# Side-chain replacements in a minibinder against PdxH

The target is pyridoxine/pyridoxamine 5'-phosphate oxidase PdxH, from Pseudomonadota.

Target sequence: MTTMTLSEIANRLKKIDFCMLATKTETGAISHRPMSNNGDVEYDGDSWFFSHDDTNKVADIRRDPRVTLSFTEPPSLLGKPGIFFSIEGRATIIRERTQFQEHWVDGLERWFTQGVDTPGLVLIKVHADRIQYWDGEENGIVKV

Starting binder sequence: SSKYKRMTLAQALEALPALMAHSQIRKAAEAGEISKEEAKALNAKLQPIFEKYKDYDDIMGGYQ

The predicted pose of the binder on its target:
């Protein structure tokens, strides 16, 4: 059995710009929304997302930090399916300005107009526990 | 309580391809594969989706 290494997973994630973040609502239902993936940072088991504090995803994470990230590589021009990743993890809400500075990416000012000083800015860290992948006929699970 | 509406899965799946297309258009224009005018025309086709979902779980607030 040839299971992907974390380094191989990182190489594939580098090229995927968006994922779906799944959180649990107050009723226990699953809520989803697209999140941007920062391909400039090599994936090491942690995913980092900026958000406004007053969003449903942040409220959900504070209530229950267990989340799933779903990444999908688009099919090739010939229709060959890309890789799928399902990442089970735990999210942490970070409010420290020094952490904002460390993870800031140029261009985020389009969405967060005052930069790291944007009122209500938070940083969501998702630490992966388990990564499942499907790549054609290959599949596997990596514990992080 | 949040001022943002929650997306259904169907709404999120509608929005995701538009976000991916927007990113791909930007990258193609930066690489010189399409003109800035072509990129603007293509992005204009995506704006109805972005406008439709502007009040949902800050979909625009984390995207590059």
């Amino acid at each position: 059995m040839t299971t992907m290494t974390l380094s191989e997973i990182a190489n594939r994630l580098k090229k995927i710009d968006f994922c779906m973040l799944a959180t649990k609502t107050e009723t226990g239902a699953i809520s989803h929304r697209p999140m941007s993936n920062n391909g400039d940072v090599e994936y090491d088991g942690d995913s980092w997302f900026f958000s406004h504090d007053d969003t449903n995803k942040v409220a959900d994470i504070r209530r229950d930090p267990r989340v799933t990230l779903s990444f999908t590589e688009p099919p090739s021009l010939l229709g060959k399916p890309g890789i799928f990743f399902s990442i089970e993890g735990r999210a942490t809400i970070i409010r420290e300005r020094t952490q904002f500075q460390e993870h800031w990416v140029d261009g985020l000012e389009r969405w967060f107009t005052q930069g790291v000083d944007t009122p209500g800015l938070v940083l969501i860290k998702v630490h992966a526990d388990r990564i499942q992948y499907w790549d054609g006929e290959e599949n596997g699970i990596v514990k992080v | 309580s949040s001022k943002y509406k929650r997306m259904t899965l169907a709404q999120a799946l509608e929005a995701l391809p538009a976000l991916m297309a927007h990113s791909q258009i930007r990258k193609a224009a930066e690489a010189g594969e399409i003109s800035k005018e072509e990129a603007k025309a293509l992005n204009a086709k995506l704006q109805p989706i972005f406008e439709k979902y502007k009040d949902y779980d800050d979909i625009m607030g984390g995207y590059q």

All structures and outcomes here are computed predictions, plausible but untested by experiment.

## 1. Ala12→Ser

What does Ala12→Ser, in the binder's first helix, do to the starting design, our initial baseline?

Result: A predicted loss. Alanine packs against the target's Met20 and His32, whereas serine trades that packing for a hydrogen bond to the His32 backbone. Nonpolar contact appears to be worth more here, and alanine stays.

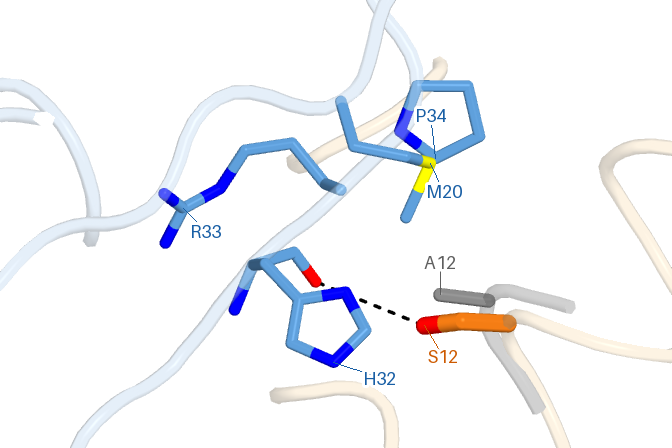
Ala12→Ser beside target Met20, His32, Arg33 and Pro34, with the old side chain gray, the new one orange and target residues blue. Throughout, dashed lines are the polar contacts of just the one model drawn; only those that persist from model to model count as bonds in the text.

## 2. Leu19→Ile

How does Leu19→Ile, farther along that helix, fare?

Result: Computed binding goes down. Leucine rests on the target's Phe18 and Pro34, and the variant cannot be placed reliably. Isoleucine is equally hydrophobic but branches nearer the backbone, so shape probably matters. The baseline is unchanged.

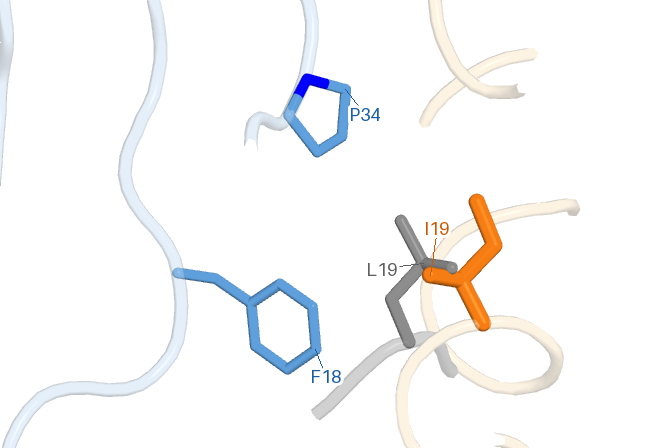
Leu19→Ile with target Phe18 and Pro34.

## 3. Arg6→Leu and Asp58→Glu

What follows from pairing Arg6→Leu and Asp58→Glu, in loops at opposite ends of the binder's sequence?

Result: A large predicted loss, with no dependable pose. In the baseline, Arg6 forms salt bridges with target Glu26 and Asp60 and a hydrogen bond to Ser31, while binder Asp58 pairs with target Lys57. Leucine cannot supply such polar interactions, and glutamate moves its charge outward. Their effects cannot be separated, and neither is kept.

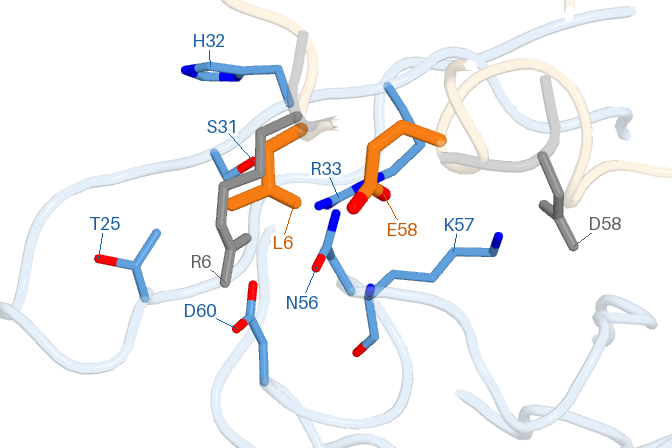
Arg6→Leu and Asp58→Glu, laid onto the baseline pose, near target Ser31, Lys57 and Asp60.

## 4. Asp57→Ser and Tyr63→Lys

How do Asp57→Ser and Tyr63→Lys act together in the binder's C-terminal loop?

Result: They are predicted to impair binding, and the pose becomes uncertain. Asp57 makes a salt bridge with target Arg33 and hydrogen bonds to the target backbone at Asn56 and Lys57. Binder Tyr63 lies against target Phe18 and Trp111. Losing either the charge or the ring could be responsible, and both replacements are dropped.

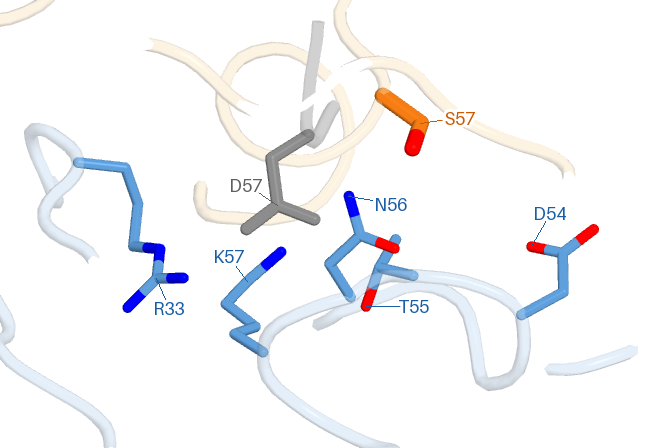
Asp57→Ser with target Arg33, Asn56 and Lys57.

## 5. Arg6→Lys

What is the effect of Arg6→Lys in the binder's N-terminal loop?

Result: Computed binding falls sharply, and no reliable pose emerges. Lysine keeps the positive charge, so charge alone seems insufficient. Arginine's broad guanidinium group can donate hydrogen bonds in several directions, which probably suits the arrangement of target Glu26, Ser31 and Asp60. Arginine stays.

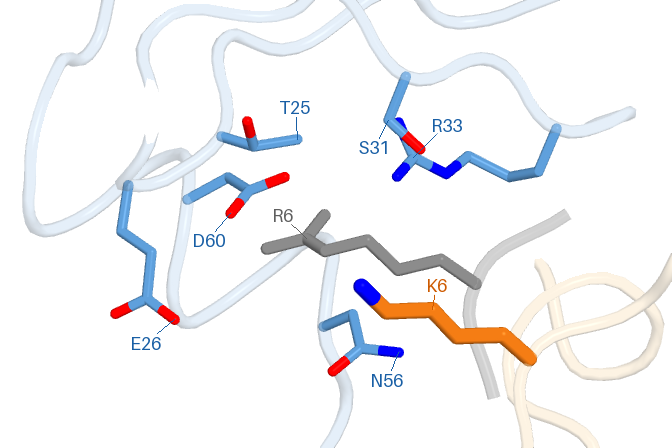
Arg6→Lys with target Glu26, Ser31, Arg33 and Asp60.

## 6. Leu9→Ile and Gln24→Phe

What happens with Leu9→Ile and Gln24→Phe, both in the binder's first helix?

Result: The variant is a much poorer predicted binder, with no trustworthy placement. Leu9 packs on target His32, while binder Gln24 has no lasting contact with the target. Altered branching at position 9 is a plausible cause, though the added phenylalanine may also contribute. Neither is retained.

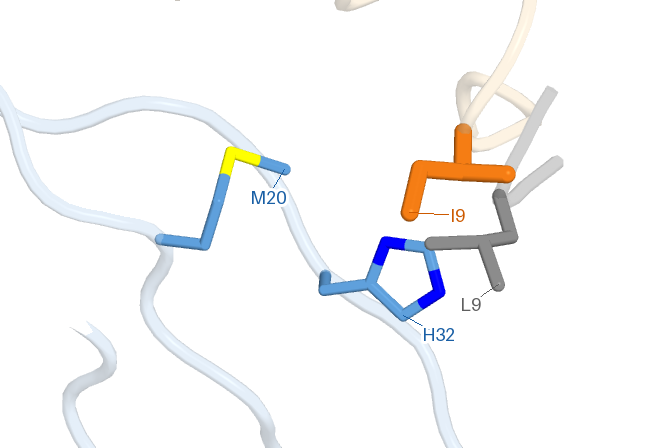
Leu9→Ile with target Met20 and His32.

## 7. Asp57→Ile

How does the binder respond to Asp57→Ile alone?

Result: It is expected to hurt greatly, leaving the pose unresolved. An isoleucine side chain can neither pair with target Arg33 nor accept hydrogen bonds from the Asn56 and Lys57 backbone. The smaller loss in the variant containing serine is consistent with a preference for polarity, although that variant carries another replacement. Aspartate remains.

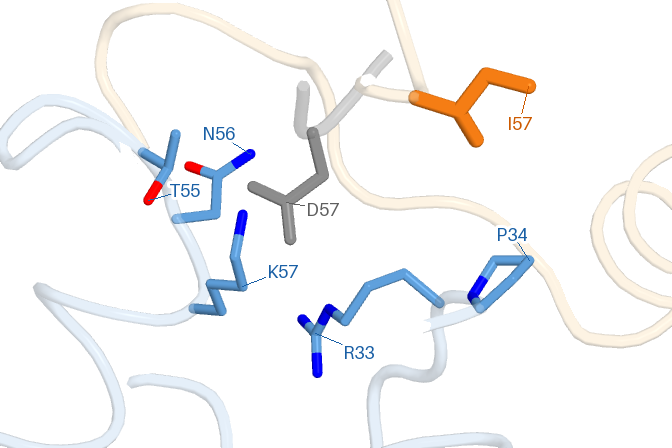
Asp57→Ile, laid onto the baseline pose, near target Arg33, Asn56 and Lys57.

## 8. Met7→Tyr and Gly61→Trp

What comes of putting an aromatic residue in each terminal loop of the binder, with Met7→Tyr and Gly61→Trp?

Result: A predicted gain. Met7 only grazes the target, whereas tyrosine packs against its Arg33 and Pro34. Binder Trp61, like the glycine before it, just brushes target Trp111. Elsewhere, binder Arg6 gains packing on target Ser31, while binder Ser23 and Asp58 lose theirs on target Phe18 and Thr55, respectively. The tyrosine contacts suggest an explanation, but neither replacement is tested alone. Both enter the baseline.

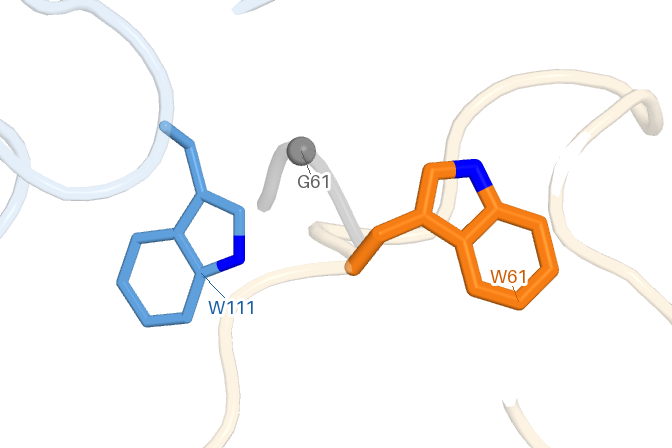
Gly61→Trp near target Trp111, with the old binder laid onto the new pose.

## 9. Met60→Pro

What does Met60→Pro do in the binder's C-terminal loop?

Result: Computed binding goes up. Both residues pack against target Trp111, so the contacts do not explain the difference. Proline restricts the backbone and may hold the loop in a suitable shape. Pro60 is carried forward.

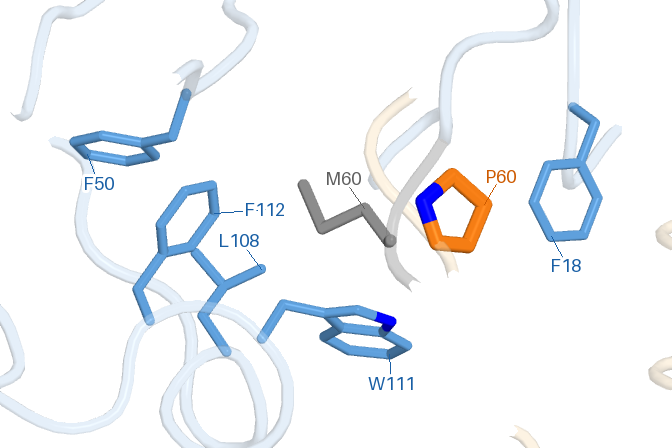
Met60→Pro with target Phe50, Trp111 and Phe112.

## 10. Leu9→Phe and Leu13→Pro

How does the binder's first helix take Leu9→Phe with Leu13→Pro?

Result: The pair is predicted to impair binding severely, and the pose is unreliable. Leu9 sits against target His32, and binder Leu13 lightly touches target Met20. Phenylalanine may crowd the site, while proline, lacking a backbone amide hydrogen, may disrupt the helix. Either could account for the loss, and both leucines stay.

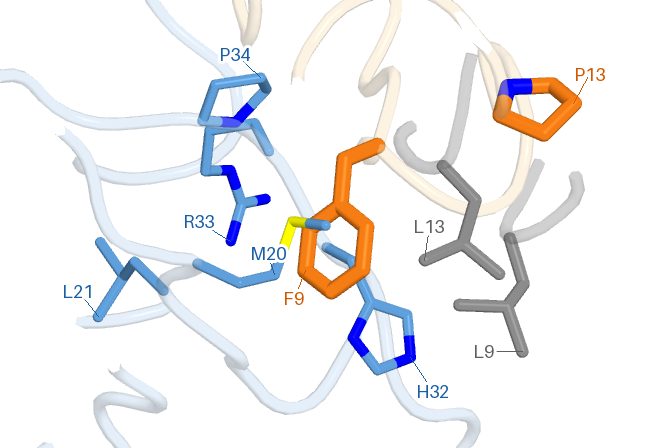
Leu9→Phe and Leu13→Pro, laid onto the baseline pose, near target Met20 and His32.

## 11. Tyr7→His and Leu16→His

What if the binder takes histidine in both loop and helix, through Tyr7→His and Leu16→His?

Result: A large predicted loss, with no settled placement. Tyr7 packs on target Arg33 and Pro34, and binder Leu16 on target Phe18, Met20 and Pro34. A polar ring likely suits that hydrophobic patch poorly, though the change at position 7 may share the blame. The baseline stands.

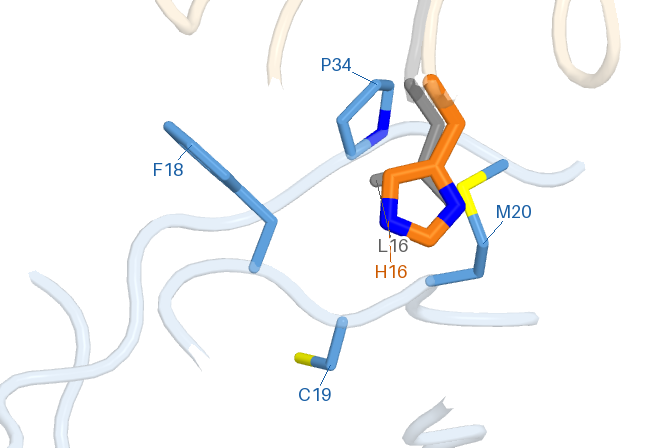
Leu16→His with target Phe18, Met20 and Pro34.

## 12. Tyr63→Phe

What does removing a hydroxyl near the binder's C-terminus, with Tyr63→Phe, do?

Result: Predicted binding is essentially unchanged. Tyrosine packs on target Trp111 and phenylalanine only skims it, so neither the hydroxyl nor that close contact seems critical in this baseline. Tyrosine is kept.

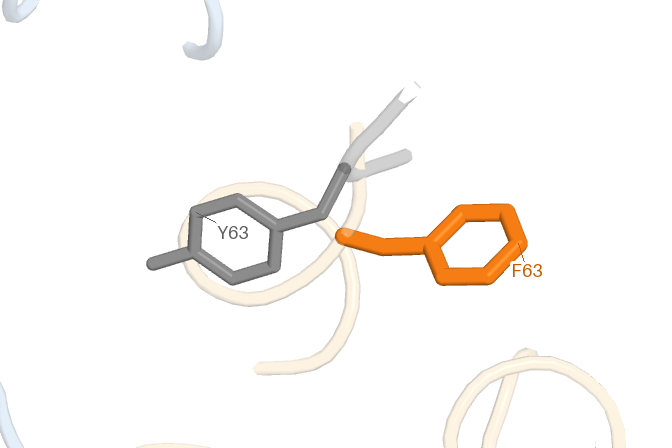
Tyr63→Phe, with the old binder laid onto the new pose and no target residue near enough to draw.

## 13. Lys5→Arg and Arg6→His

How do the adjacent binder replacements Lys5→Arg and Arg6→His fare?

Result: Computed binding drops steeply, and the variant has no credible pose. Lys5 makes only glancing contact with target Asn56, while binder Arg6 bonds to target Ser31 and Asp60. Histidine is shorter and mostly neutral, and an arginine next door apparently cannot compensate. This fits the other losses at position 6, though the two effects are not isolated. Both replacements are discarded.

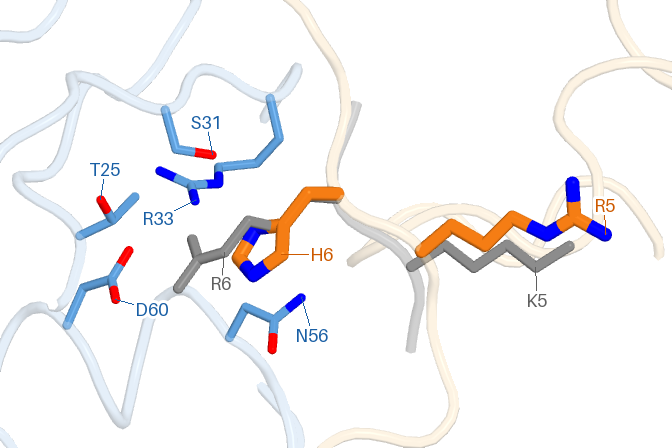
Arg6→His and Lys5→Arg with target Ser31, Asn56 and Asp60.

## 14. Pro17→Gln

What is the effect of Pro17→Gln within the binder's first helix?

Result: It is expected to help. Neither residue has a persistent target contact, but new packing appears elsewhere: binder Leu13 on target Met20, binder Asp58 on target His52, and binder Ile59 on target Pro34. Removing proline may let the helix settle better against the target. Gln17 joins the baseline.

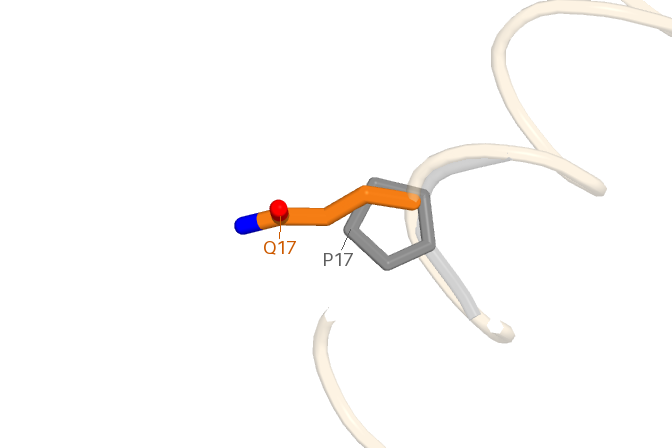
Pro17→Gln, with no target residue near enough to draw.

## 15. Ala15→Leu

How does Ala15→Leu, in the same helix, compare with the baseline?

Result: The variant is a better predicted binder. Alanine scarcely reaches target Pro34, while leucine packs against it, plausibly extending the hydrophobic interface. Binder Trp61 also gains contact with target Phe18, although binder Tyr7 leaves Pro34. Binder Asp57 loses its salt bridge to target Arg33 and gains a hydrogen bond to target Asn56. Leu15 is adopted.

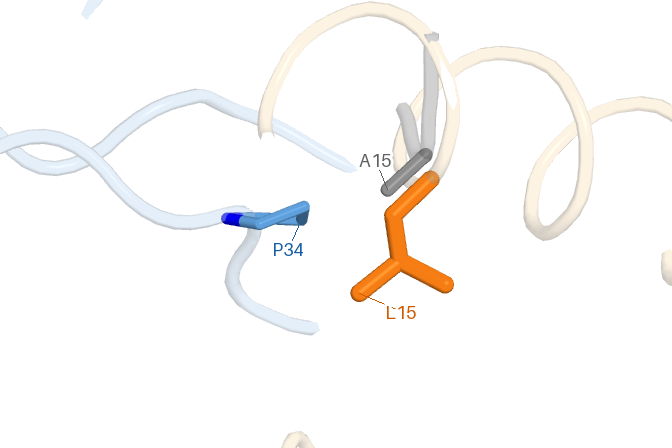
Ala15→Leu with target Pro34.

## 16. Ile59→Glu

What does Ile59→Glu do in the binder's C-terminal loop?

Result: It is predicted to impair binding. Isoleucine packs along target Arg33, Pro34 and Met35, whereas glutamate leaves them and merely brushes target His52. Binder Asp58 also loses its hydrogen bonds to target His52 and Lys57. Binder Asp57 regains its salt bridge with target Arg33, but this apparently cannot offset losing a hydrophobic anchor. Isoleucine stays.

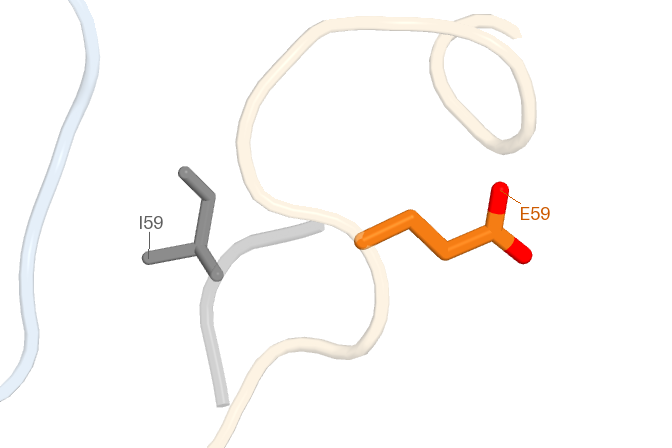
Ile59→Glu, with the old binder laid onto the new pose and no target residue near enough to draw.

## 17. Pro60→Arg

What follows from Pro60→Arg at the next binder position?

Result: Computed binding goes down. In this baseline, proline packs on target Trp111 and Phe112, and arginine retains only Trp111. Binder Trp61 loses its packing on target Phe18 and Trp111 and its backbone hydrogen bond to target Arg110, although binder Tyr63 gains contact with Trp111. Like methionine, arginine is flexible and may support the loop less well than proline, which is kept.

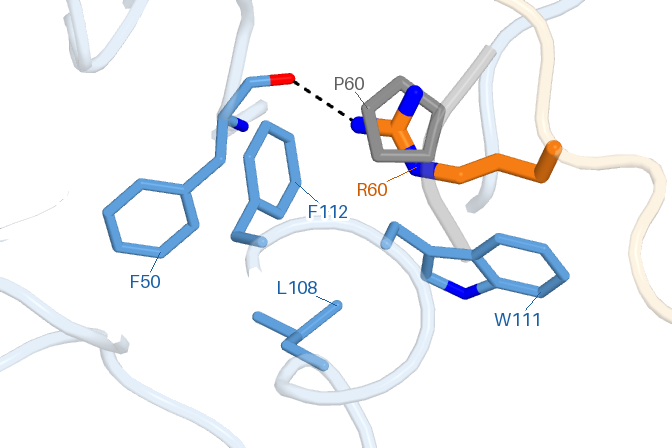
Pro60→Arg with target Phe50, Trp111 and Phe112.

## The final design

The best design is variant 15, which carries Met7→Tyr, Ala15→Leu, Pro17→Gln, Met60→Pro and Gly61→Trp. It is a far better predicted binder than the starting design, and its interface is modelled with confidence.

Final binder sequence: SSKYKRYTLAQALELLQALMAHSQIRKAAEAGEISKEEAKALNAKLQPIFEKYKDYDDIPWGYQ

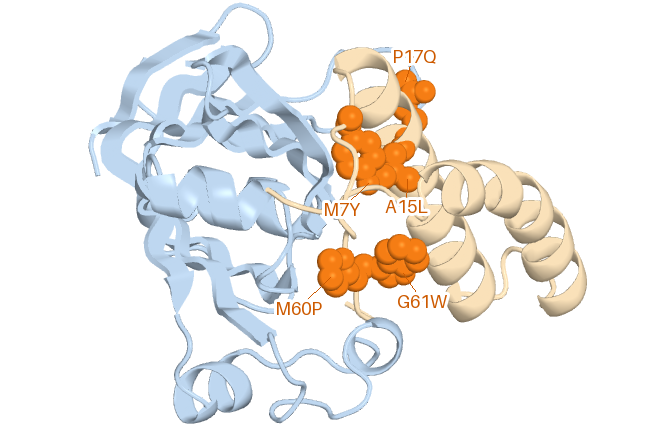
The final complex, with the target pale blue, the binder pale orange and the side chains that differ from the start shown as orange spheres.

## What this target wants

The predictions favor a nonpolar helix face against target Phe18, Met20, His32 and Pro34. Binder Leu9, Ala12, Leu13, Leu15, Leu16 and Leu19 supply it, with the clearest evidence for alanine at 12 and leucine at 15 and 19. Glutamine suits binder position 17 better than proline.

Around target Ser31, Asn56, Lys57 and Asp60, they favor specific polar partners, above all binder Arg6 and Asp57. Binder Tyr7 adds packing on target Arg33.

In the binder's C-terminal loop, they favor hydrophobic Ile59 against target Arg33 to Met35 and rigid Pro60 against target Trp111 and Phe112. Binder Trp61 packs on target Phe18 and Trp111, though its separate contribution is unknown, and position 63 tolerates either tyrosine or phenylalanine.

The predictions argue against replacing binder Arg6, even with lysine, and against isoleucine at binder positions 19 or 57, polar groups on the helix's packing face, proline in the middle of that helix, and glutamate at 59 or arginine at 60.